Researcher: The binder covers a surface of strands and loops, part hydrophobic and part charged, on a Pel9A-like right-handed beta-helix domain protein from Colletotrichum.

The target sequence is: MIPSKSSPPPLALLALLLSGAYHTTARDIFVSPAGTGTGTLDAPYGSIQSAVGAAVAGDTIFLRGGTYAPTANIQIAKSGTRTQPITARAYPGEKVIVDGENMPGLTNGPYGIYARDASHNTYANISTHDNYETGFQLEGASSNNTVANLDSYRNRDPRKNGESADGFACKSGSGEGNVLRNARLWDNVDDGLDLFMFGSAVVLEEVYAWGNG

The starting nanobody, numbered sequentially, is: QVQLQESGGGLVQAGGSLRLSCATSTHILSLYAVAWFRQAPGKEREFVAVLKIKSDKTDYANSVKNRFTISRDNAKNTVYLQMNSLKPEDTAVYYCAAQPPKYKGISGVANLNWGQGTQVTVSS

Predicted complex (target, then binder):
């Protein structure tokens, strides 16, 4: 009893008792910069962090278009599974911008979007900038993640001479199957792309970096 | 090329301790960082710990945090991994890896100099 989440379920009137307890329905979770709700289409979350906190394996987080201006980095320690990834992506046809300007520049080492020990996640169609420090960072025991269609730029480290302010990083960890696809990484204070001490291959497809460091 | 030689592995009972050594062929202060990785049979190689030489900053995999300590002795050109409260899941071949002075551009494990590895076996 496992309907597809991309289509309305068929009209089935009869309860199915054959397999017991199996059928986890993947959810669509919505977030909007002006949201004040609990993650539905009509009442979206107002923060990406709230949507990440609610997500479980198989869920899709749709970021509605506009500019998010979080006052703290976005921390991700949730994982999907091989067959039920967590997806965080822009709502189709909408432009999503994460503006890190309001993040505290005085705290050590915050990164804009920061995923540590998080696996089987897909992140797509996000533009992020002016973060303290790296715009998008994978770290630790992280495997089978896809970051697609990423713009990450003007990230900075006002407390240091740019040691940690990359466009994209995948650092200090290990895990196979991580992919960065169709990324533009520019004008970051340190590197465009940094894989420092990540012990597994990271697949790079159509990654462009300029004006960094 | 920096040459690395691990030593100090062996068989130890759960709850025990070992100290691994990674001797470097060049002066340790010429390196940007030294790290430990491990690989258990049938598993992917995994990060354990890193030491940045100039800043003396360290980082650890969550699975070993508070049980393992990376350190160094500059006079001996040696980096250590002190492993305490060992568990059977710590059984692996342990590798040290060194990053020479930081290279501008894409970095990762492709540019590291690796040792040959030392076996650690933790029995129940």
């Amino acid at each position: 009893m496992i309907p597809s989440k991309s289509s309305p379920p068929p009209l089935a009137l009869l309860a199915l008792l054959l397999s017991g307890a199996y059928h986890t329905t993947a959810r669509d979770i919505f977030v909007s910069p002006a949201g004040t709700g609990t993650g539905t289409l009509d009442a979206p979350y107002g923060s990406i962090q709230s949507a990440v906190g609610a997500a479980v394996a198989g869920d899709t987080i749709f970021l509605r278009g506009g500019t998010y201006a979080p006052t703290a980095n976005i921390q991700i320690a949730k994982s999907g599974t091989r067959t039920q990834p967590i997806t965080a992506r822009a709502y189709p046809g909408e432009k999503v911008i994460v503006d890190g300007e309001n993040m505290p520049g005085l705290t050590n080492g915050p990164y804009g979007i920061y995923a540590r020990d998080a696996s089987h996640n897909t992140y797509a169609n996000i533009s992020t900038h002016d973060n303290y420090e790296t715009g998008f960072q994978l770290e630790g025991a992280s495997s089978n993640n896809t970051v697609a269609n990423l713009d990450s730029y003007r990230n900075r480290d006002p407390r240091k001479n740019g040691e940690s302010a990359d466009g994209f990083a995948c650092k200090s960890g290990s895990g196979e199957g991580n992919v960065l696809r169709n990324a533009r990484l520019w004008d970051n204070v340190d590197d465009g792309l940094d894989l420092f001490m990540f012990g597994s291959a990271v697949v790079l497809e159509e990654v462009y970096a300029w004006g960094n460091g | 090329q920096v040459q690395l030689q691990e030593s100090g592995g062996g068989l130890v009972q759960a709850g025990g301790s070992l100290r691994l050594s990674c001797a470097t062929s060049t002066h340790i202060l010429s390196l940007y960082a030294v790290a430990w990785f491990r690989q258990a049979p049938g598993k992917e190689r995994e990060f354990v710990a890193v030491l940045k030489i100039k800043s003396d900053k360290t980082d650890y995999a969550n699975s070993v945090k508070n049980r393992f300590t990376i350190s160094r002795d500059n006079a001996k050109n040696t980096v250590y991994l002190q492993m305490n409260s060992l568990k059977p899941e710590d059984t692996a071949v342990y590798y040290c890896a060194a990053q020479p002075p930081k290279y501008k551009g894409i970095s990762g494990v492709a540019n590291l100099n690796w040792g040959q590895g030392t076996q650690v076996t933790v029995s129940s």

Modeller: All structures and outcomes here are computed, with each design judged at its predicted interface rather than measured.

Researcher: Binder Ala35 in CDR1 rests on target Met197, and Gln99 in CDR3 on target Phe196. Does A35I with Q99W enhance predicted binding?

Modeller: No, it reduces it sharply. No reliable pose emerges; the larger side chains may crowd those target residues.

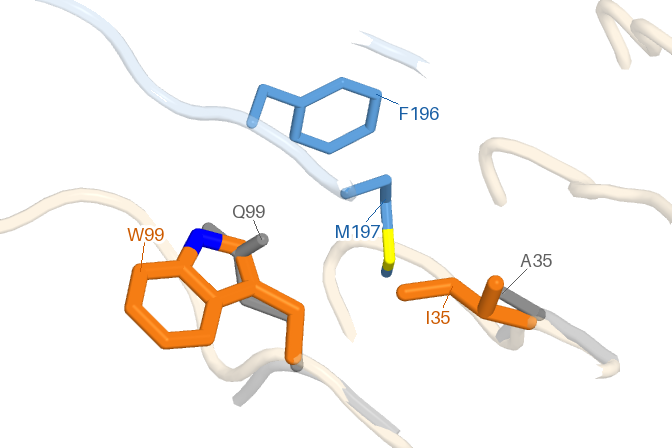
Q99W and A35I overlaid on the parent pose near target Phe196 and Met197, with old side chains gray, new ones orange and target residues blue. Dashes in these pictures mark polar contacts in a single prediction; the text counts only contacts that most of the models share.

Researcher: Binder Tyr32 and Gln99 lie against target Phe196, while Ser107 grazes target Leu195. Do Y32V, Q99Y and S107I give the target a stronger partner?

Modeller: No, a much weaker one is predicted. The placement is uncertain, so no contacts explain it.

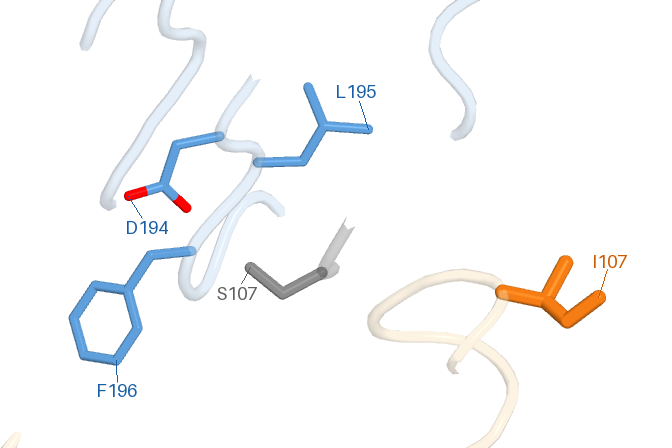
S107I overlaid on the parent pose near target Asp194, Leu195 and Phe196.

Researcher: In CDR3, Pro100 has no steady contact, Gly108 brushes target Leu195, and Val109 covers target Gly199. Do P100E, G108F and V109G hurt?

Modeller: Yes, predicted binding falls steeply. Glu100 finds no partner, and Phe108 and Gly109 only skim the target. The binder also loses Lys52's salt bridge to target Glu163 and Ile106's packing on target Leu193, suggesting wider disruption.

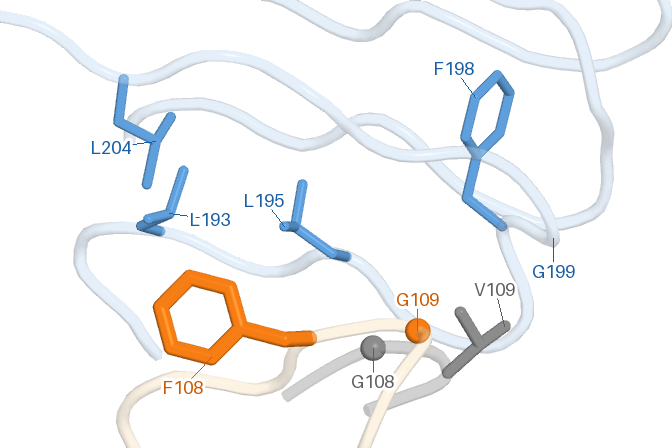
G108F and V109G near target Leu193, Leu195 and Gly199.

Researcher: Does Q99F with G108W, replacing the residues beside target Phe196 and Leu195, enhance binding?

Modeller: No, expected binding drops greatly, with no trustworthy pose. Two added aromatic side chains may not fit.

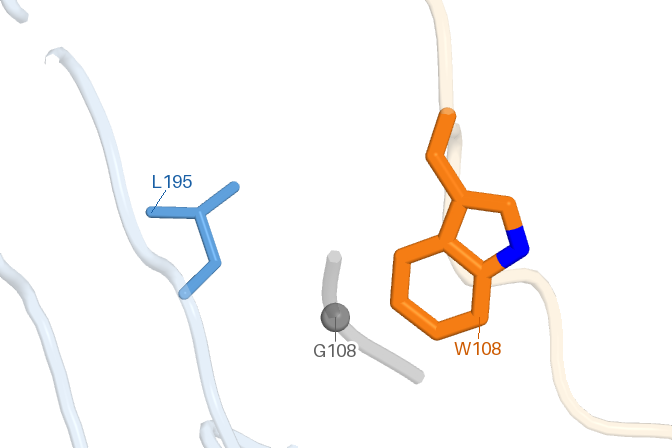
G108W overlaid on the parent pose near target Leu195.

Researcher: Do Q99W and V109H, at the contacts with target Phe196 and Gly199, make a stronger partner?

Modeller: No, a far weaker one is predicted, again without a dependable pose. These failures to settle all share an aromatic at binder position 99, which suggests limited room, though none isolates it.

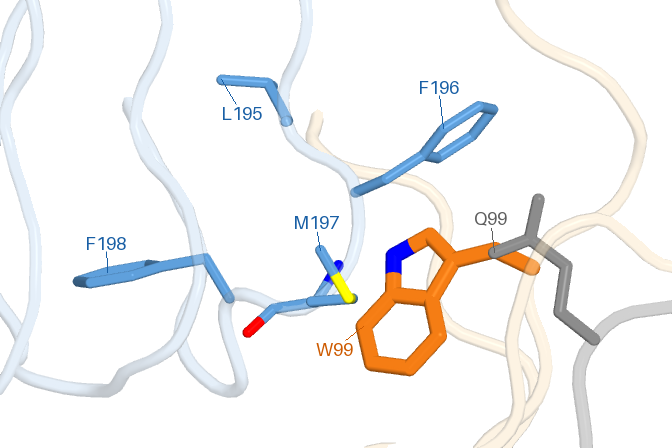
Q99W near target Leu195, Phe196, Met197 and Phe198.

Researcher: Binder Tyr32 leans on target Phe196, and Gly108 is just within reach of target Leu195. Does Y32F with G108D hurt?

Modeller: Yes, it hurts predicted binding. Phe32 keeps the ring contact, while Asp108 holds nothing steadily. Charge beside a hydrophobic patch, or the lost hydroxyl, could be responsible.

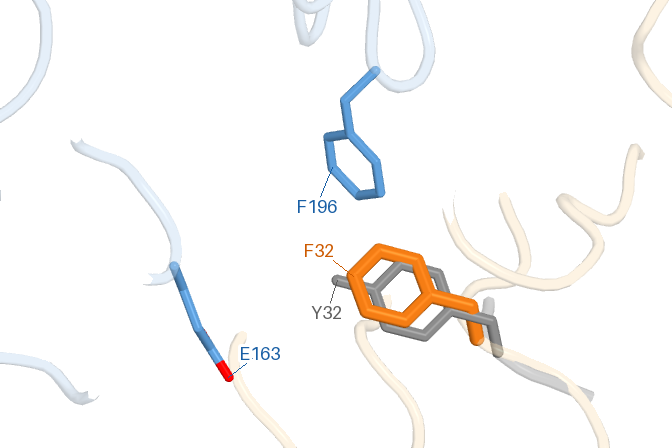
Y32F near target Glu163 and Phe196.

Researcher: Binder Gln99 meets target Phe196, Ile106 meets target Leu193, and Ser107 grazes target Leu195. Do Q99P, I106P and S107T enhance binding?

Modeller: No, modelled binding declines. Pro99 moves to target Met197, Pro106 keeps Leu193, and Thr107 makes no lasting contact. Two prolines may constrain CDR3 unfavorably.

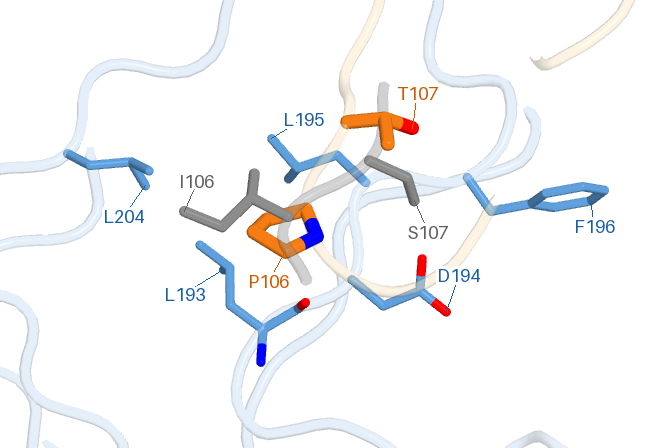
I106P and S107T near target Leu193, Asp194 and Leu195.

Researcher: Asp59 in CDR2 pairs with target Arg116 but sits near target Glu139; Ser107 skims target Leu195. Do D59K and S107T make a stronger partner?

Modeller: Yes, a stronger one is predicted, and it becomes the parent sequence. Lys59 forms a salt bridge with Glu139, plausibly turning repulsion into attraction. Thr107 hydrogen-bonds to target Asp194 and the Phe196 backbone. Either swap could contribute.

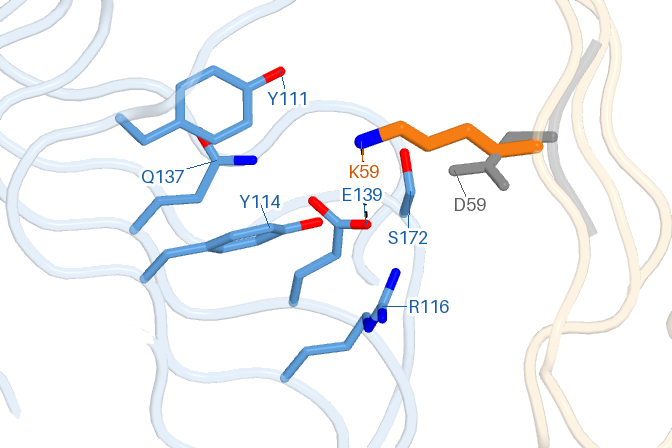
D59K near target Arg116, Gln137 and Glu139.

Researcher: Thr107 now makes those hydrogen bonds, and Gly108 brushes target Leu195. Do T107L and G108L hurt?

Modeller: Yes, predicted binding suffers badly. In a different pose, Leu107 lies against target Asp191, Asp194 and Phe196 and bonds backbone to backbone with Leu193 and Leu195, while Leu108 meets target Leu195 and Leu204. These contacts apparently cannot compensate for the rearrangement.

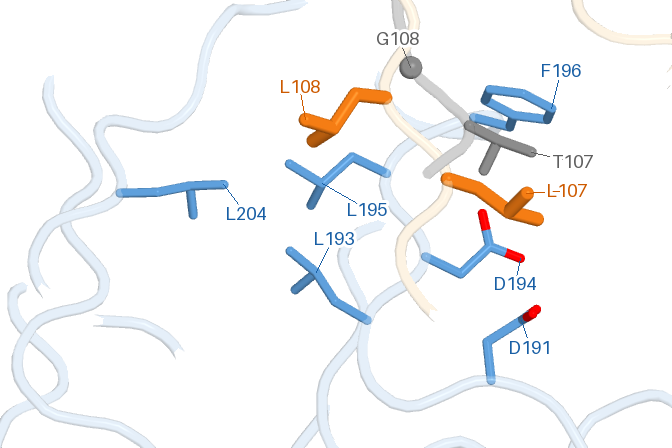
T107L and G108L near target Asp194, Leu195, Phe196 and Leu204.

Researcher: Binder Lys52 pairs with target Glu163 and touches Phe196, Lys59 pairs with target Glu139, and Pro101 has no steady partner. Do K52S, K59R and P101K enhance binding?

Modeller: Yes, predicted binding improves, giving the next parent sequence. Arg59 keeps Glu139, hydrogen-bonds to target Tyr111 and Tyr114, and touches Ser172, despite the nearby positive Arg116. Ser52 only grazes Phe196 and Lys101 engages nothing steadily. Arginine's extra bonds may help, and the Glu163 bridge seems dispensable.

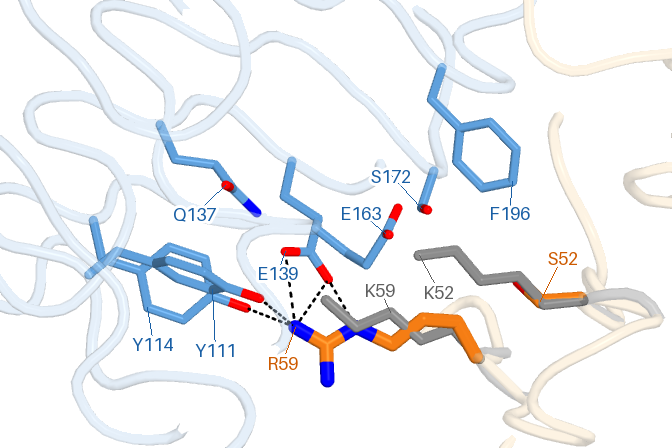
K59R and K52S near target Tyr111, Tyr114, Glu139 and Glu163.

Researcher: In CDR2, Val50 sits against target Phe196 and Met197, with Ser52 at Phe196's edge. Do V50I and S52R make a stronger partner?

Modeller: No, a much weaker one is expected, with no convincing pose. Crowding is possible, although position 52 previously accommodates a long lysine.

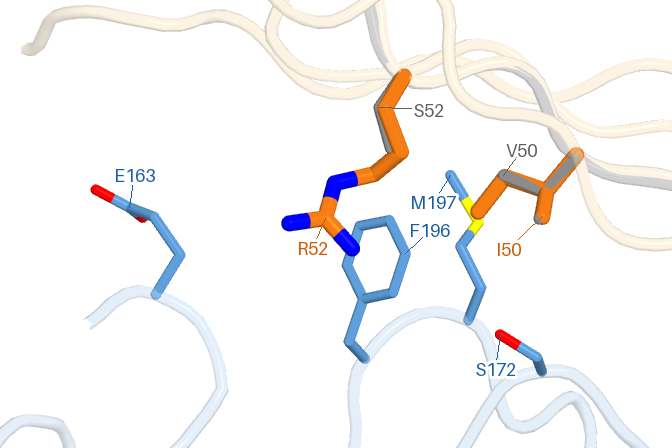
S52R and V50I overlaid on the parent pose near target Glu163, Phe196 and Met197.

Researcher: Binder Arg59 engages target Glu139, Ser172 and both tyrosines; Ile106 rests on target Leu193 and Leu204. Do R59K and I106G hurt?

Modeller: No, they help predicted binding, and both enter the parent sequence. Lys59 retains only Glu139 and Gly106 has no steady contact. Elsewhere, binder Tyr103 reaches target Leu193, Lys102 pairs with target Asp191, and Gln99 hydrogen-bonds to the target's Met197 backbone. Glycine may let CDR3 settle differently, outweighing the lost contacts.

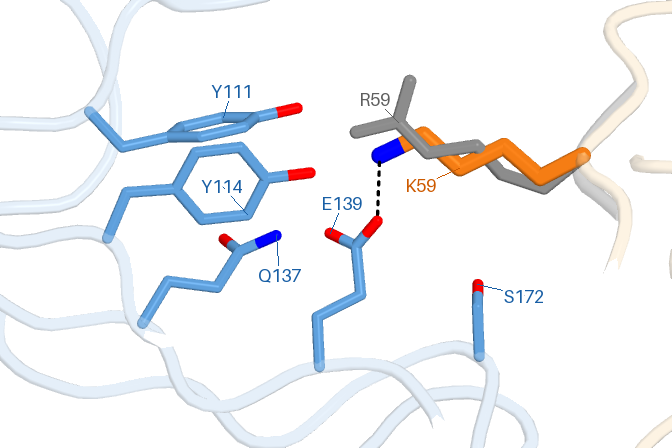
R59K near target Tyr111, Tyr114 and Glu139.

Researcher: In CDR3, Ala98 grazes target Met197 and Leu112 presses against it. Do A98L and L112T enhance binding?

Modeller: No, computed binding falls sharply. The pose shifts, Leu98 and Thr112 merely brush target Trp210 and Gly211 respectively, and binder Lys102 loses its salt bridge. Disturbing the hydrophobic fit around Met197 is a likely cause.

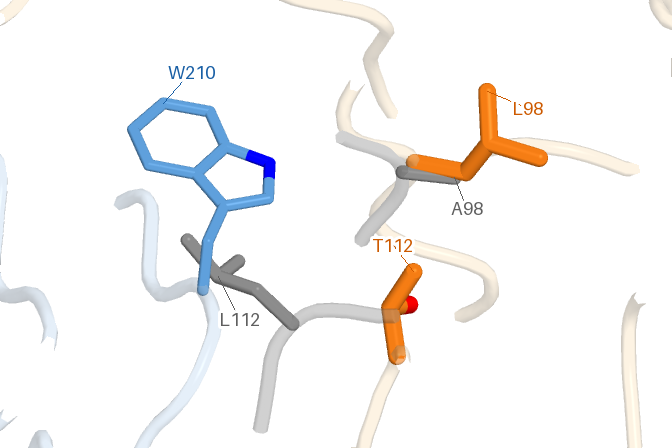
L112T and A98L near target Trp210, with the old binder overlaid on the new pose.

Researcher: Lys57 in CDR2 hydrogen-bonds to target Asn108, near target Lys160. Gln99 bonds to the target's Leu195 and Met197 backbone and touches Phe196. Do K57W and Q99R make a stronger partner?

Modeller: No, a far weaker one is predicted. Trp57 reaches target Glu163 and Phe196, and Arg99 pairs with target Asp194. But the backbone bonds disappear, along with binder Ala35's contact with Met197, Val50's with Phe196 and Lys102's salt bridge. The added bulk probably loosens the central fit.

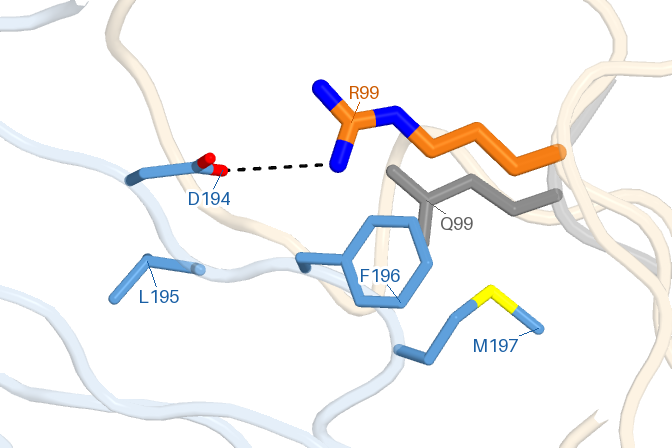
Q99R near target Asp194, Leu195, Phe196 and Met197.

Researcher: Binder Lys59 pairs with target Glu139, Gln99 holds the target backbone, and Tyr103 covers target Leu193, Asp194 and Leu195. Do K59D, Q99D and Y103S hurt?

Modeller: Yes, predicted binding drops heavily. Asp59 regains target Arg116 but faces Glu139's like charge. Asp99 and Ser103 hardly reach the target, and binder Lys102 loses Asp191. Repulsion and lost packing probably combine.

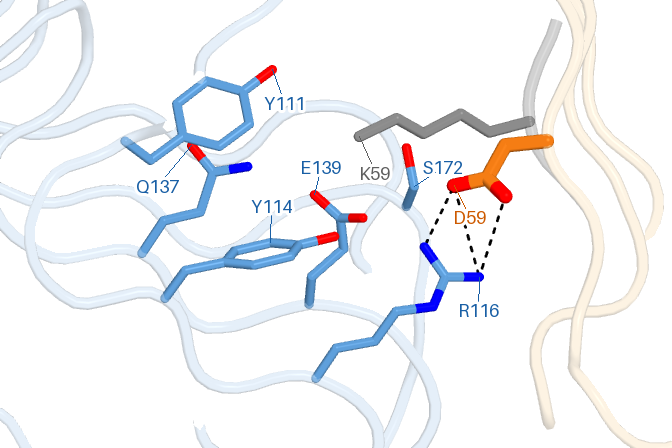
K59D near target Arg116, Gln137 and Glu139.

Researcher: Which design is best overall?

Modeller: The one carrying K52S, D59K, P101K, I106G and S107T, predicted to bind far better than the start, with a confidently modelled interface.

Its sequence is: QVQLQESGGGLVQAGGSLRLSCATSTHILSLYAVAWFRQAPGKEREFVAVLSIKSDKTKYANSVKNRFTISRDNAKNTVYLQMNSLKPEDTAVYYCAAQPKKYKGGTGVANLNWGQGTQVTVSS

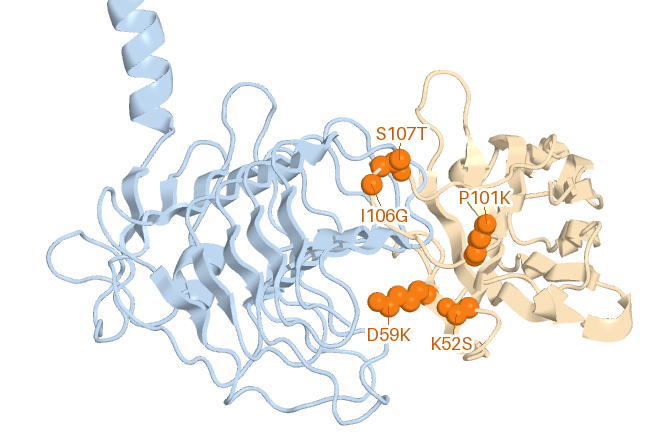
The final complex, target pale blue and binder pale orange, with side chains that differ from the start as orange spheres.

Researcher: What does this target want from a binder?

Modeller: The predictions favor a close hydrophobic fit around target Phe196 and Met197, supplied by binder Tyr32, Ala33, Ala35, Phe37, Val50 and Leu112. They favor glutamine at 99 for bonding to the target backbone, and Tyr103 across target Leu193 to Leu195. Positive side chains suit binder position 59, facing target Glu139, and 102, facing target Asp190 and Asp191. Glycines at 106 and 108 appear to help CDR3 fit.

They disfavor aromatic or charged residues at 99, bulk or negative charge at 108, aspartate at 59, and disturbing the packing around target Met197. Since every variant combines swaps, these preferences for individual positions remain inferences.